# Fitting a minibinder to the surface of HypA

How do you cover a greasy patch of protein when charged and polar groups crowd around it? Burying the patch is favorable, but every polar group stripped of water needs a new partner. That is the problem this site on the hydrogenase maturation factor HypA, from a Poribacteria bacterium, poses for our 94-residue minibinder.

Here is the target: MHELSVAQEIARTVLRIASEKGAKGITRIEVEVGKLTFLGIDQLRFWLEACLEGTIGAGSKLVFREIDPVVRCRTCGYEGGIKEVEVDPALHLMLPSLECPTCGSTDVEIVSGRDCLIRRVELSI

And here is the starting binder: EEYKKLKFSRKELYRFFKRVFVKLFKKGIELSIEQLEEIDDALYDILRIIKRSKDGTVEIAVSDSGEVKFNGKVREVSDFIRNFIKLGFELENQ

Predicted structure:
């Protein structure tokens, strides 16, 4: 739902880095996308390409990696991945279950998988 | 009241939105987070109309007074989205 604002922030950040380094271009941007952001990768790519158009980042290779959630259960101490549950069988729609897979507690901390982070930026100097 | 009308496939709609956004960006117009979210929400809403259509298209109509219609039905949009769409129609005329 918020792919454009995320894309603009990514573009602003990578262009600032390129400017600070005196780069002539950006050749590659690697982004880690947590599954709990619910960002659409195709939509995010579309808007990021639009935000870079006409800048030194135009034509950059955009790489997106989806990151599975990791949770920590405060009840039993489980730390690891979570299950997806089918919420609409007619649509085959699967969503993350925020319950501990071991004990079923909902008292879990999300350790990772809810952020969108710039992992790597490759520049041409 | 006269309406300018354009019919969009999914691909044409993406191009239409991109052209307006890039035009605003090149003019140095700084959009708020809320305005960026409005653009994204509008695009998703119109894509849903296309997905539900039989021919994979949507007709968007805009009057001189700024009334916006999707497939002949008036759609309430914010002043910002109305102007965004109007600018898109102007760019398609070039």
């Amino acid at each position: 739902m918020h792919e454009l604002s995320v894309a603009q922030e990514i573009a602003r950040t990578v262009l600032r880095i390129a400017s600070e380094k005196g780069a002539k271009g950006i050749t590659r941007i690697e982004v880690e996308v947590g599954k709990l952001t619910f960002l659409g990768i195709d939509q995010l790519r579309f808007w990021l390409e639009a935000c870079l158009e006409g800048t030194i980042g135009a034509g950059s290779k955009l790489v997106f990696r989806e990151i599975d959630p990791v949770v920590r259960c405060r009840t039993c101490g489980y730390e690891g991945g979570i299950k997806e549950v089918e919420v609409d069988p007619a649509l085959h729609l699967m969503l993350p279950s925020l319950e501990c897979p071991t004990c079923g507690s909902t008292d879990v901390e999300i350790v990772s998988g809810r952020d969108c982070l710039i992992r790597r930026v490759e520049l041409s100097i | 009241e006269e309406y300018k009308k354009l019919k969009f496939s999914r691909k044409e709609l993406y191009r239409f939105f991109k052209r307006v956004f890039v035009k605003l960006f090149k003019k140095g117009i700084e959009l708020s987070i809320e305005q960026l979210e409005e653009i994204d929400d509008a695009l998703y809403d119109i894509l849903r109309i296309i997905k539900r259509s039989k021919d994979g298209t949507v007709e968007i109509a805009v009057s001189d007074s700024g009334e916006v219609k999707f497939n002949g039905k008036v759609r309430e949009v914010s002043d910002f989205i109305r102007n965004f769409i109007k600018l898109g129609f102007e760019l398609e005329n070039q």

Every structure and outcome I describe is computed, and none is measured. We compare each design with the best so far, which I call the working design. Mutations are always in the binder.

## Y14R+F25R

In the Y14R+F25R variant, predicted recognition of the target is better. Both positions lie in the binder's first helix. R14 keeps the tyrosine's hydrogen bond to target Q43 and its contact with F46, and adds a salt bridge to D42, as does binder R10. R25 trades the phenylalanine's contact with target T55 for hydrogen bonds to the backbone of A50, C51 and E53.

Arginine suits both carboxylates and backbone carbonyls, so either mutation could be responsible. We carry both forward as the working design.

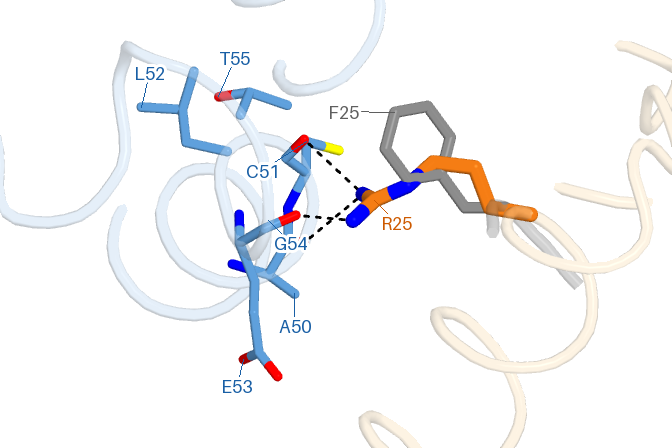
F25R beside target A50, C51, E53 and T55, with the old side chain gray, the new one orange and the target residues blue. The close-ups each come from a single predicted structure, whose polar contacts are dashed; some don't hold up in repeat predictions, and the text doesn't count them.

## R14L+E30Q

Carrying R14L+E30Q, the binder is predicted to bind far worse than the working design. Leucine rests against target D42 and F46 but cannot make the salt bridge or the hydrogen bond to Q43. Binder position 30, in a loop, has no stable contact before or after, so I suspect the cost comes from putting hydrocarbon against an acid.

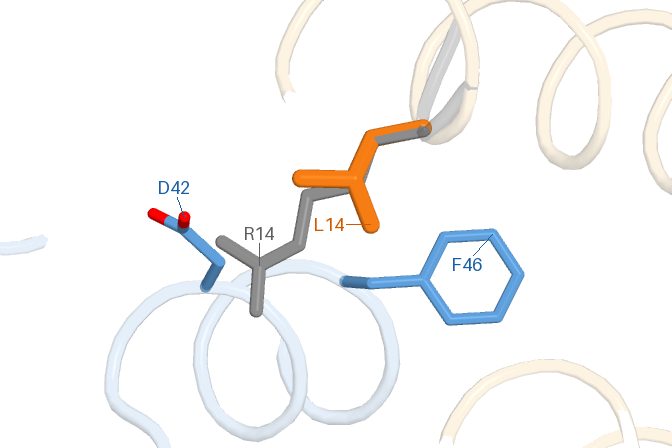
R14L near target D42 and F46, with the old binder laid onto the new pose.

## D40S+A61G

Here's my read on D40S+A61G: probably a loss in predicted affinity. D40, in the binder's second helix, hydrogen-bonds to target Q43, W47 and the backbone of E3. The shorter serine only grazes them, and binder Y44 also loses hold of target E3. Position 61 sits on a strand without lasting target contact, though glycine could loosen the fold.

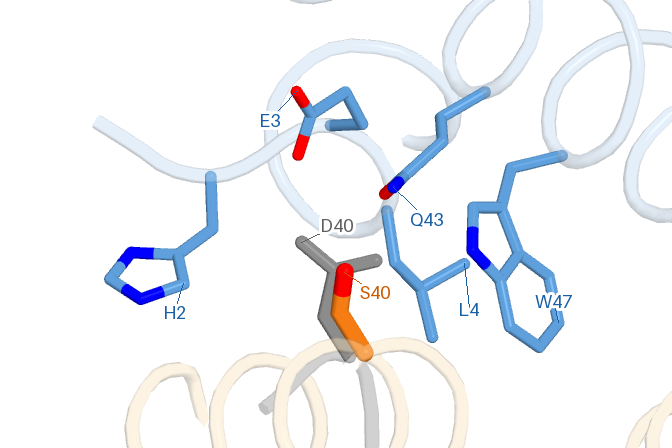
D40S with target H2, E3, L4, Q43 and W47.

## E37F+Y44F

Now we evaluate E37F+Y44F. This binder is modelled to bind about as strongly as the working design. In the second helix, F37 leans on target H2 as the glutamate does. F44 gives up the tyrosine's hydrogen bond to target E3 and its contact with Q43, meeting M1 instead. The hydroxyl seems dispensable here, but we keep neither mutation.

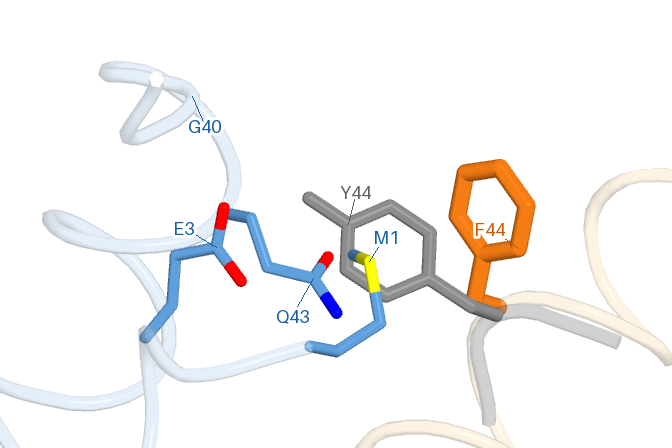
Y44F with target M1, E3, G40 and Q43.

## E37D+D41H

Following E37D+D41H, we expect the target to be bound better than by the working design. The shorter acid at 37 stays against target H2 and now hydrogen-bonds to H2 and S5. One helical turn along, H41 exchanges the aspartate's hydrogen bond to target H2 for contact with M1. Binder D40 also picks up target M1 and the backbone of H2.

Together, the mutations appear to fit the target's amino terminus more closely. This becomes the working design.

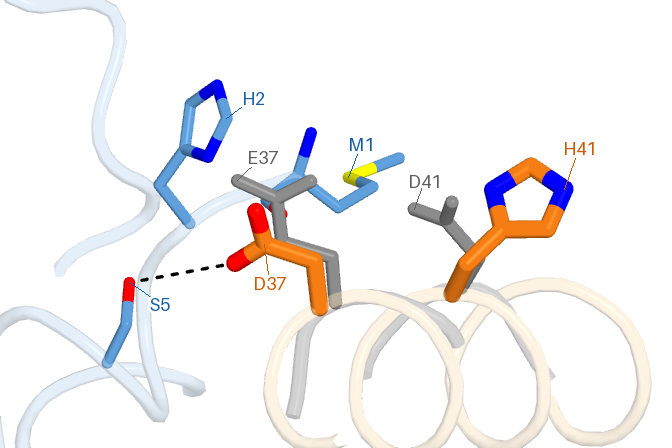
E37D+D41H with target M1, H2 and S5.

## L43R+Y44W

In the L43R+Y44W variant, computed recognition is far poorer. Binder L43 lies against target F46 and W47, whereas arginine keeps only F46. Tryptophan at 44 retains target M1 and Q43 but loses E3, and several first-helix contacts disappear too. A charge beside the aromatic patch is a plausible culprit, although I cannot separate it from the tryptophan's bulk.

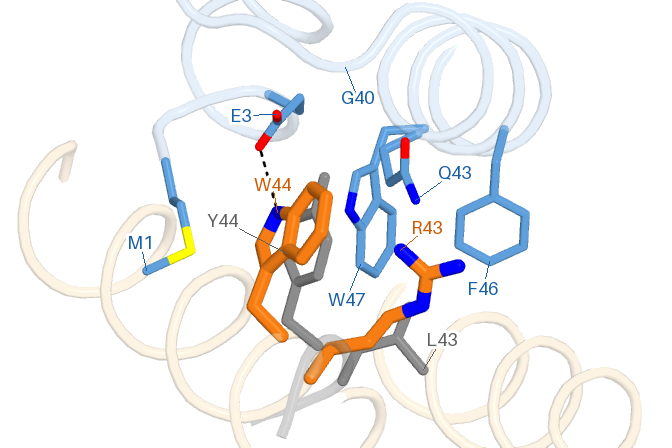
L43R+Y44W with target M1, E3, Q43, F46 and W47.

## R10K+R14H

Carrying R10K+R14H, the binder is predicted to bind much like the working design. Both arginines' salt bridges to target D42 go: K10 finds no regular partner, and H14 touches only target F46. Binder D40 gains a backbone hydrogen bond to target Q43, which may compensate. Apparently those salt bridges are not essential, though the arginines stay in the working design.

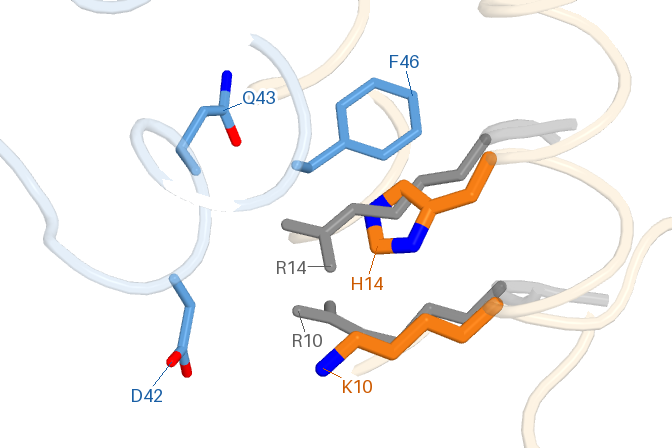
R10K+R14H with target D42, Q43 and F46.

## R10E+D40S

My read on R10E+D40S is a probable drop in computed affinity. Glutamate at 10 cannot pair with target D42, and binder R14 loses its bridge there as well. Serine at 40 forfeits the aspartate's hydrogen bonds and merely brushes target E3, L4 and W47. Either the charge reversal or the lost network could account for the result.

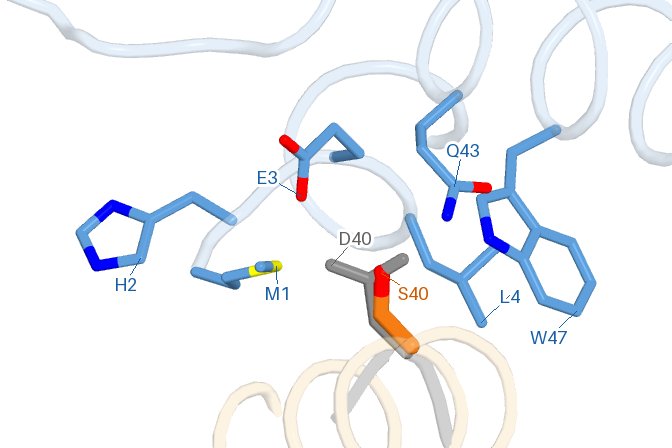
D40S with target M1, H2, E3, L4, Q43 and W47.

## D40S+Y44R

We evaluate D40S+Y44R, and this binder is predicted to bind more weakly than the working design. On paper the chemistry is attractive: an acid near target E3 is removed, and R44 forms a salt bridge to that glutamate. S40 even hydrogen-bonds to target E3 and the backbone of L4.

But the aspartate's bonds to target Q43 and W47 are gone, along with the tyrosine's packing against M1 and Q43. I infer that the new pairings do not repay those losses.

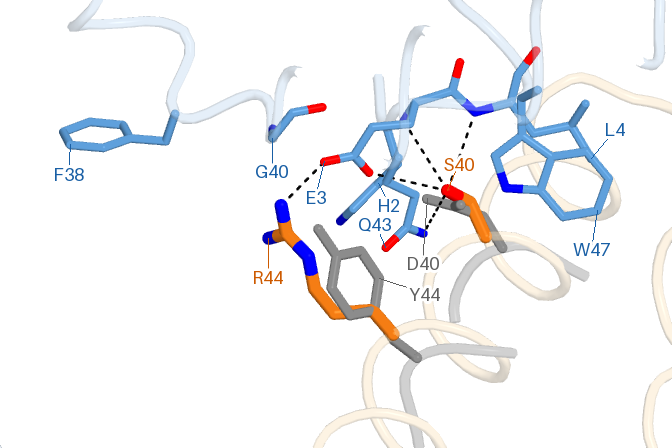
D40S+Y44R with target H2, E3, L4, Q43 and W47.

## R14H+V22Q

Following R14H+V22Q, the target is expected to be bound about as well as by the working design. Histidine again keeps only target F46. Further along the first helix, Q22 swaps the valine's contact with target E53 for a hydrogen bond to the backbone of A50. Histidine at 14 thus looks tolerable in a second setting, but neither mutation is adopted.

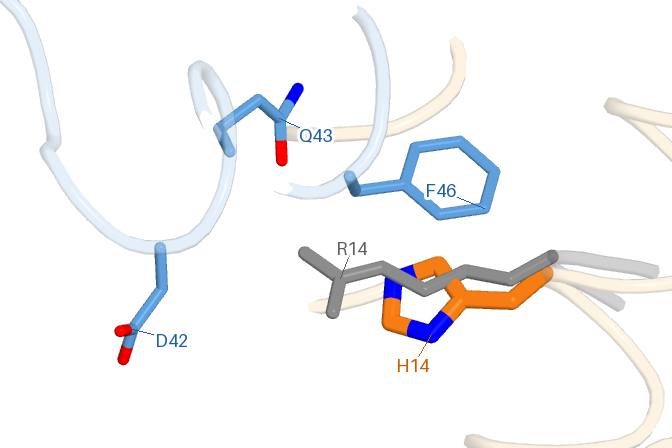
R14H with target D42, Q43 and F46.

## F21Y+D37L

In the F21Y+D37L variant, modelled recognition is much poorer, and the binder shifts on the target. Binder F21 nestles among target L4, W47, A50 and C51, while tyrosine keeps just W47 and A50. Leucine at 37 touches target M1 but cannot hydrogen-bond to H2 or S5. We may have a double mismatch, with a hydroxyl in a greasy spot and a hydrocarbon in a polar one.

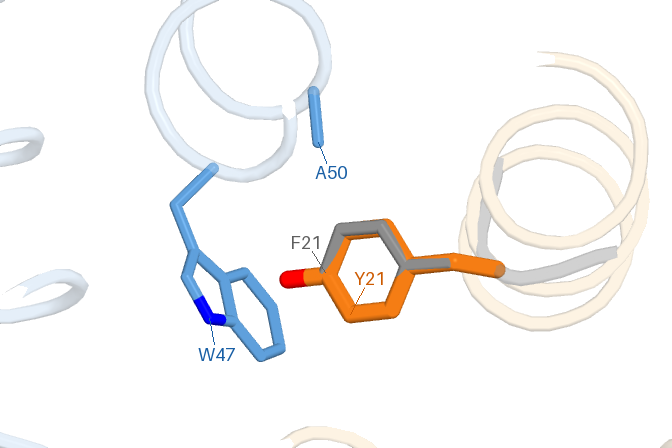
F21Y near target W47 and A50, with the old binder superimposed on the new pose.

## R14K+L36V

With R14K+L36V, the binder is predicted to bind worse than the working design. Lysine preserves the charge and the contact with target F46, yet loses the links to D42 and Q43. Valine, in the second helix, meets the same target residues as leucine: L4, S5 and Q8. Since histidine loses those same links at no clear cost, these contacts alone do not explain the decline.

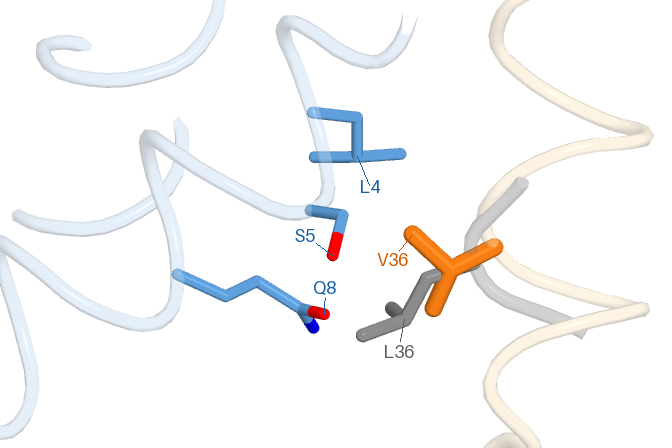
L36V with target L4, S5 and Q8.

## R10F+R14S

Here's how I read R10F+R14S: probably a large loss in predicted affinity. F10 makes no persistent contact, and S14 touches only target F46, so the arginines' bonds to D42 and Q43 vanish. Binder F17 also leaves target W47. Given that R10K+R14H is tolerated, lost salt bridges cannot be the whole story. Perhaps serine covers too little of the target's ring.

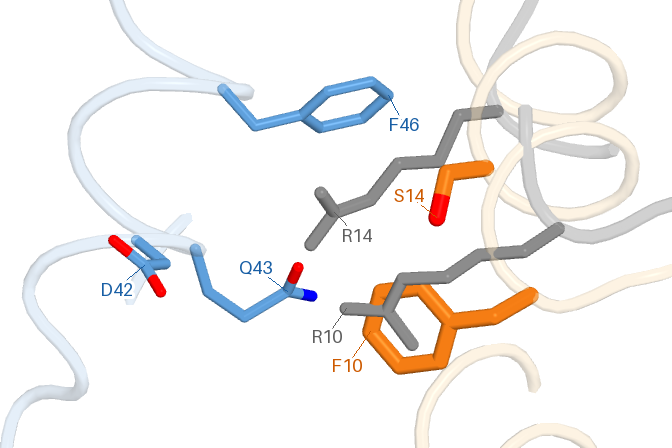
R10F+R14S with target D42, Q43 and F46.

## K18R+L36N

Evaluating K18R+L36N, we find a binder computed to bind about as strongly as the working design. R18 keeps the lysine's salt bridge to target E53 and its packing, and also reaches E49. N36 stays against target L4 and replaces the leucine's packing against S5 and Q8 with hydrogen bonds. These gains may offset the bonds that binder R10 and R14 lose. The working design is unchanged.

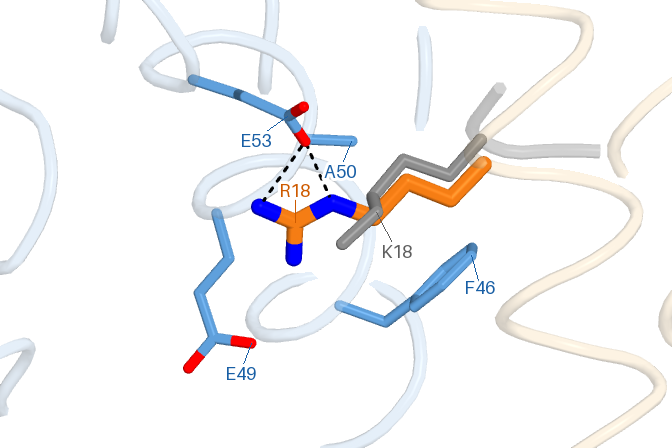
K18R with target F46, E49, A50 and E53.

## D37H+I39D

Following D37H+I39D, we expect the target to be bound far worse than by the working design. The binder cannot be placed reliably, so I can only reason from the old contacts. Binder I39 sits against target L4 and W47, where a carboxylate would be costly to bury. Histidine at 37 may also disturb the hydrogen bonds to target H2 and S5.

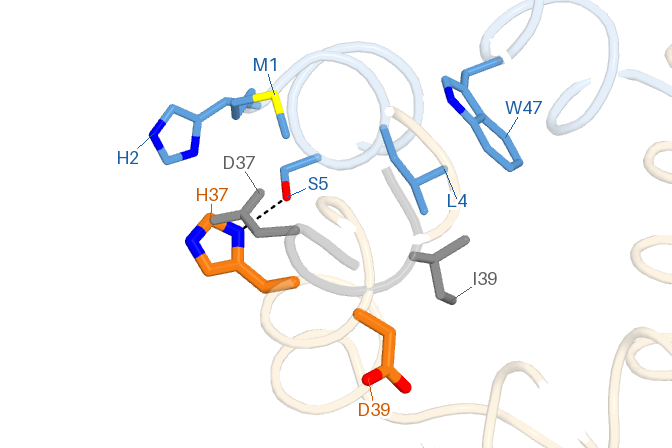
D37H+I39D with target M1, H2, L4, S5 and W47.

## R10N+L36F

In the R10N+L36F variant, predicted recognition is poorer. N10 has no consistent partner, and neither it nor binder R14 bridges to target D42. F36 meets target L4, S5 and Q8 just as leucine does, while binder E30 loses a salt bridge to target R12. The larger ring might disturb the fit, but the contacts leave the cause open.

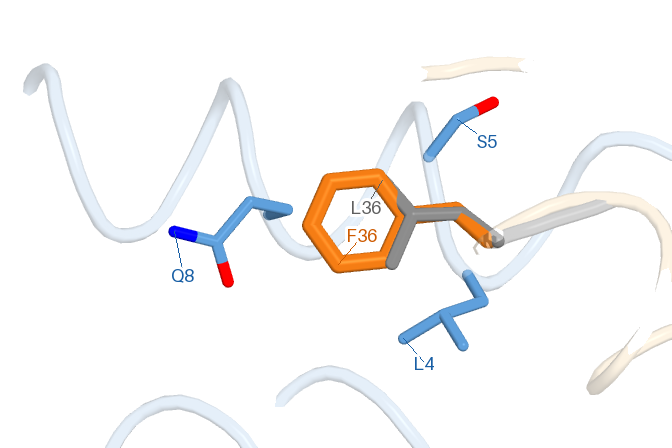
L36F with target L4, S5 and Q8.

## Y14R+F25R+E37D+D41H

The best design overall carries these four mutations. It is predicted to bind far better than the start, with a confidently modelled interface.

Here is its sequence: EEYKKLKFSRKELRRFFKRVFVKLRKKGIELSIEQLDEIDHALYDILRIIKRSKDGTVEIAVSDSGEVKFNGKVREVSDFIRNFIKLGFELENQ

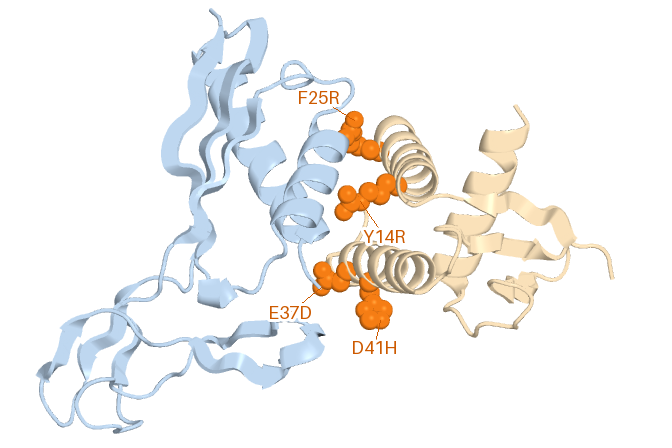
The whole final complex, with the target pale blue, the binder pale orange and the side chains of Y14R+F25R+E37D+D41H as orange spheres.

So what does HypA want from a binder? Our mutations come in pairs, so each preference is an inference. The predictions favor hydrophobic side chains at binder positions 17, 21, 39 and 43, covering the patch around target L4, F46 and W47. Beside it, they favor short acids at 37 and 40, with histidine at 41, to engage the target's amino terminus. Every design that replaces binder D40 with serine fares worse.

On the binder's first helix, they favor arginine at 25, donating hydrogen bonds to the target's backbone, and arginine or histidine at 14, against target F46. There is some freedom at binder positions 18, 22, 36 and 44, and 37 accepts phenylalanine in place of glutamate. The predictions argue against leucine or serine at 14, against losing the hydrogen-bond network at 40, and against bringing a charge or a hydroxyl into the hydrophobic center.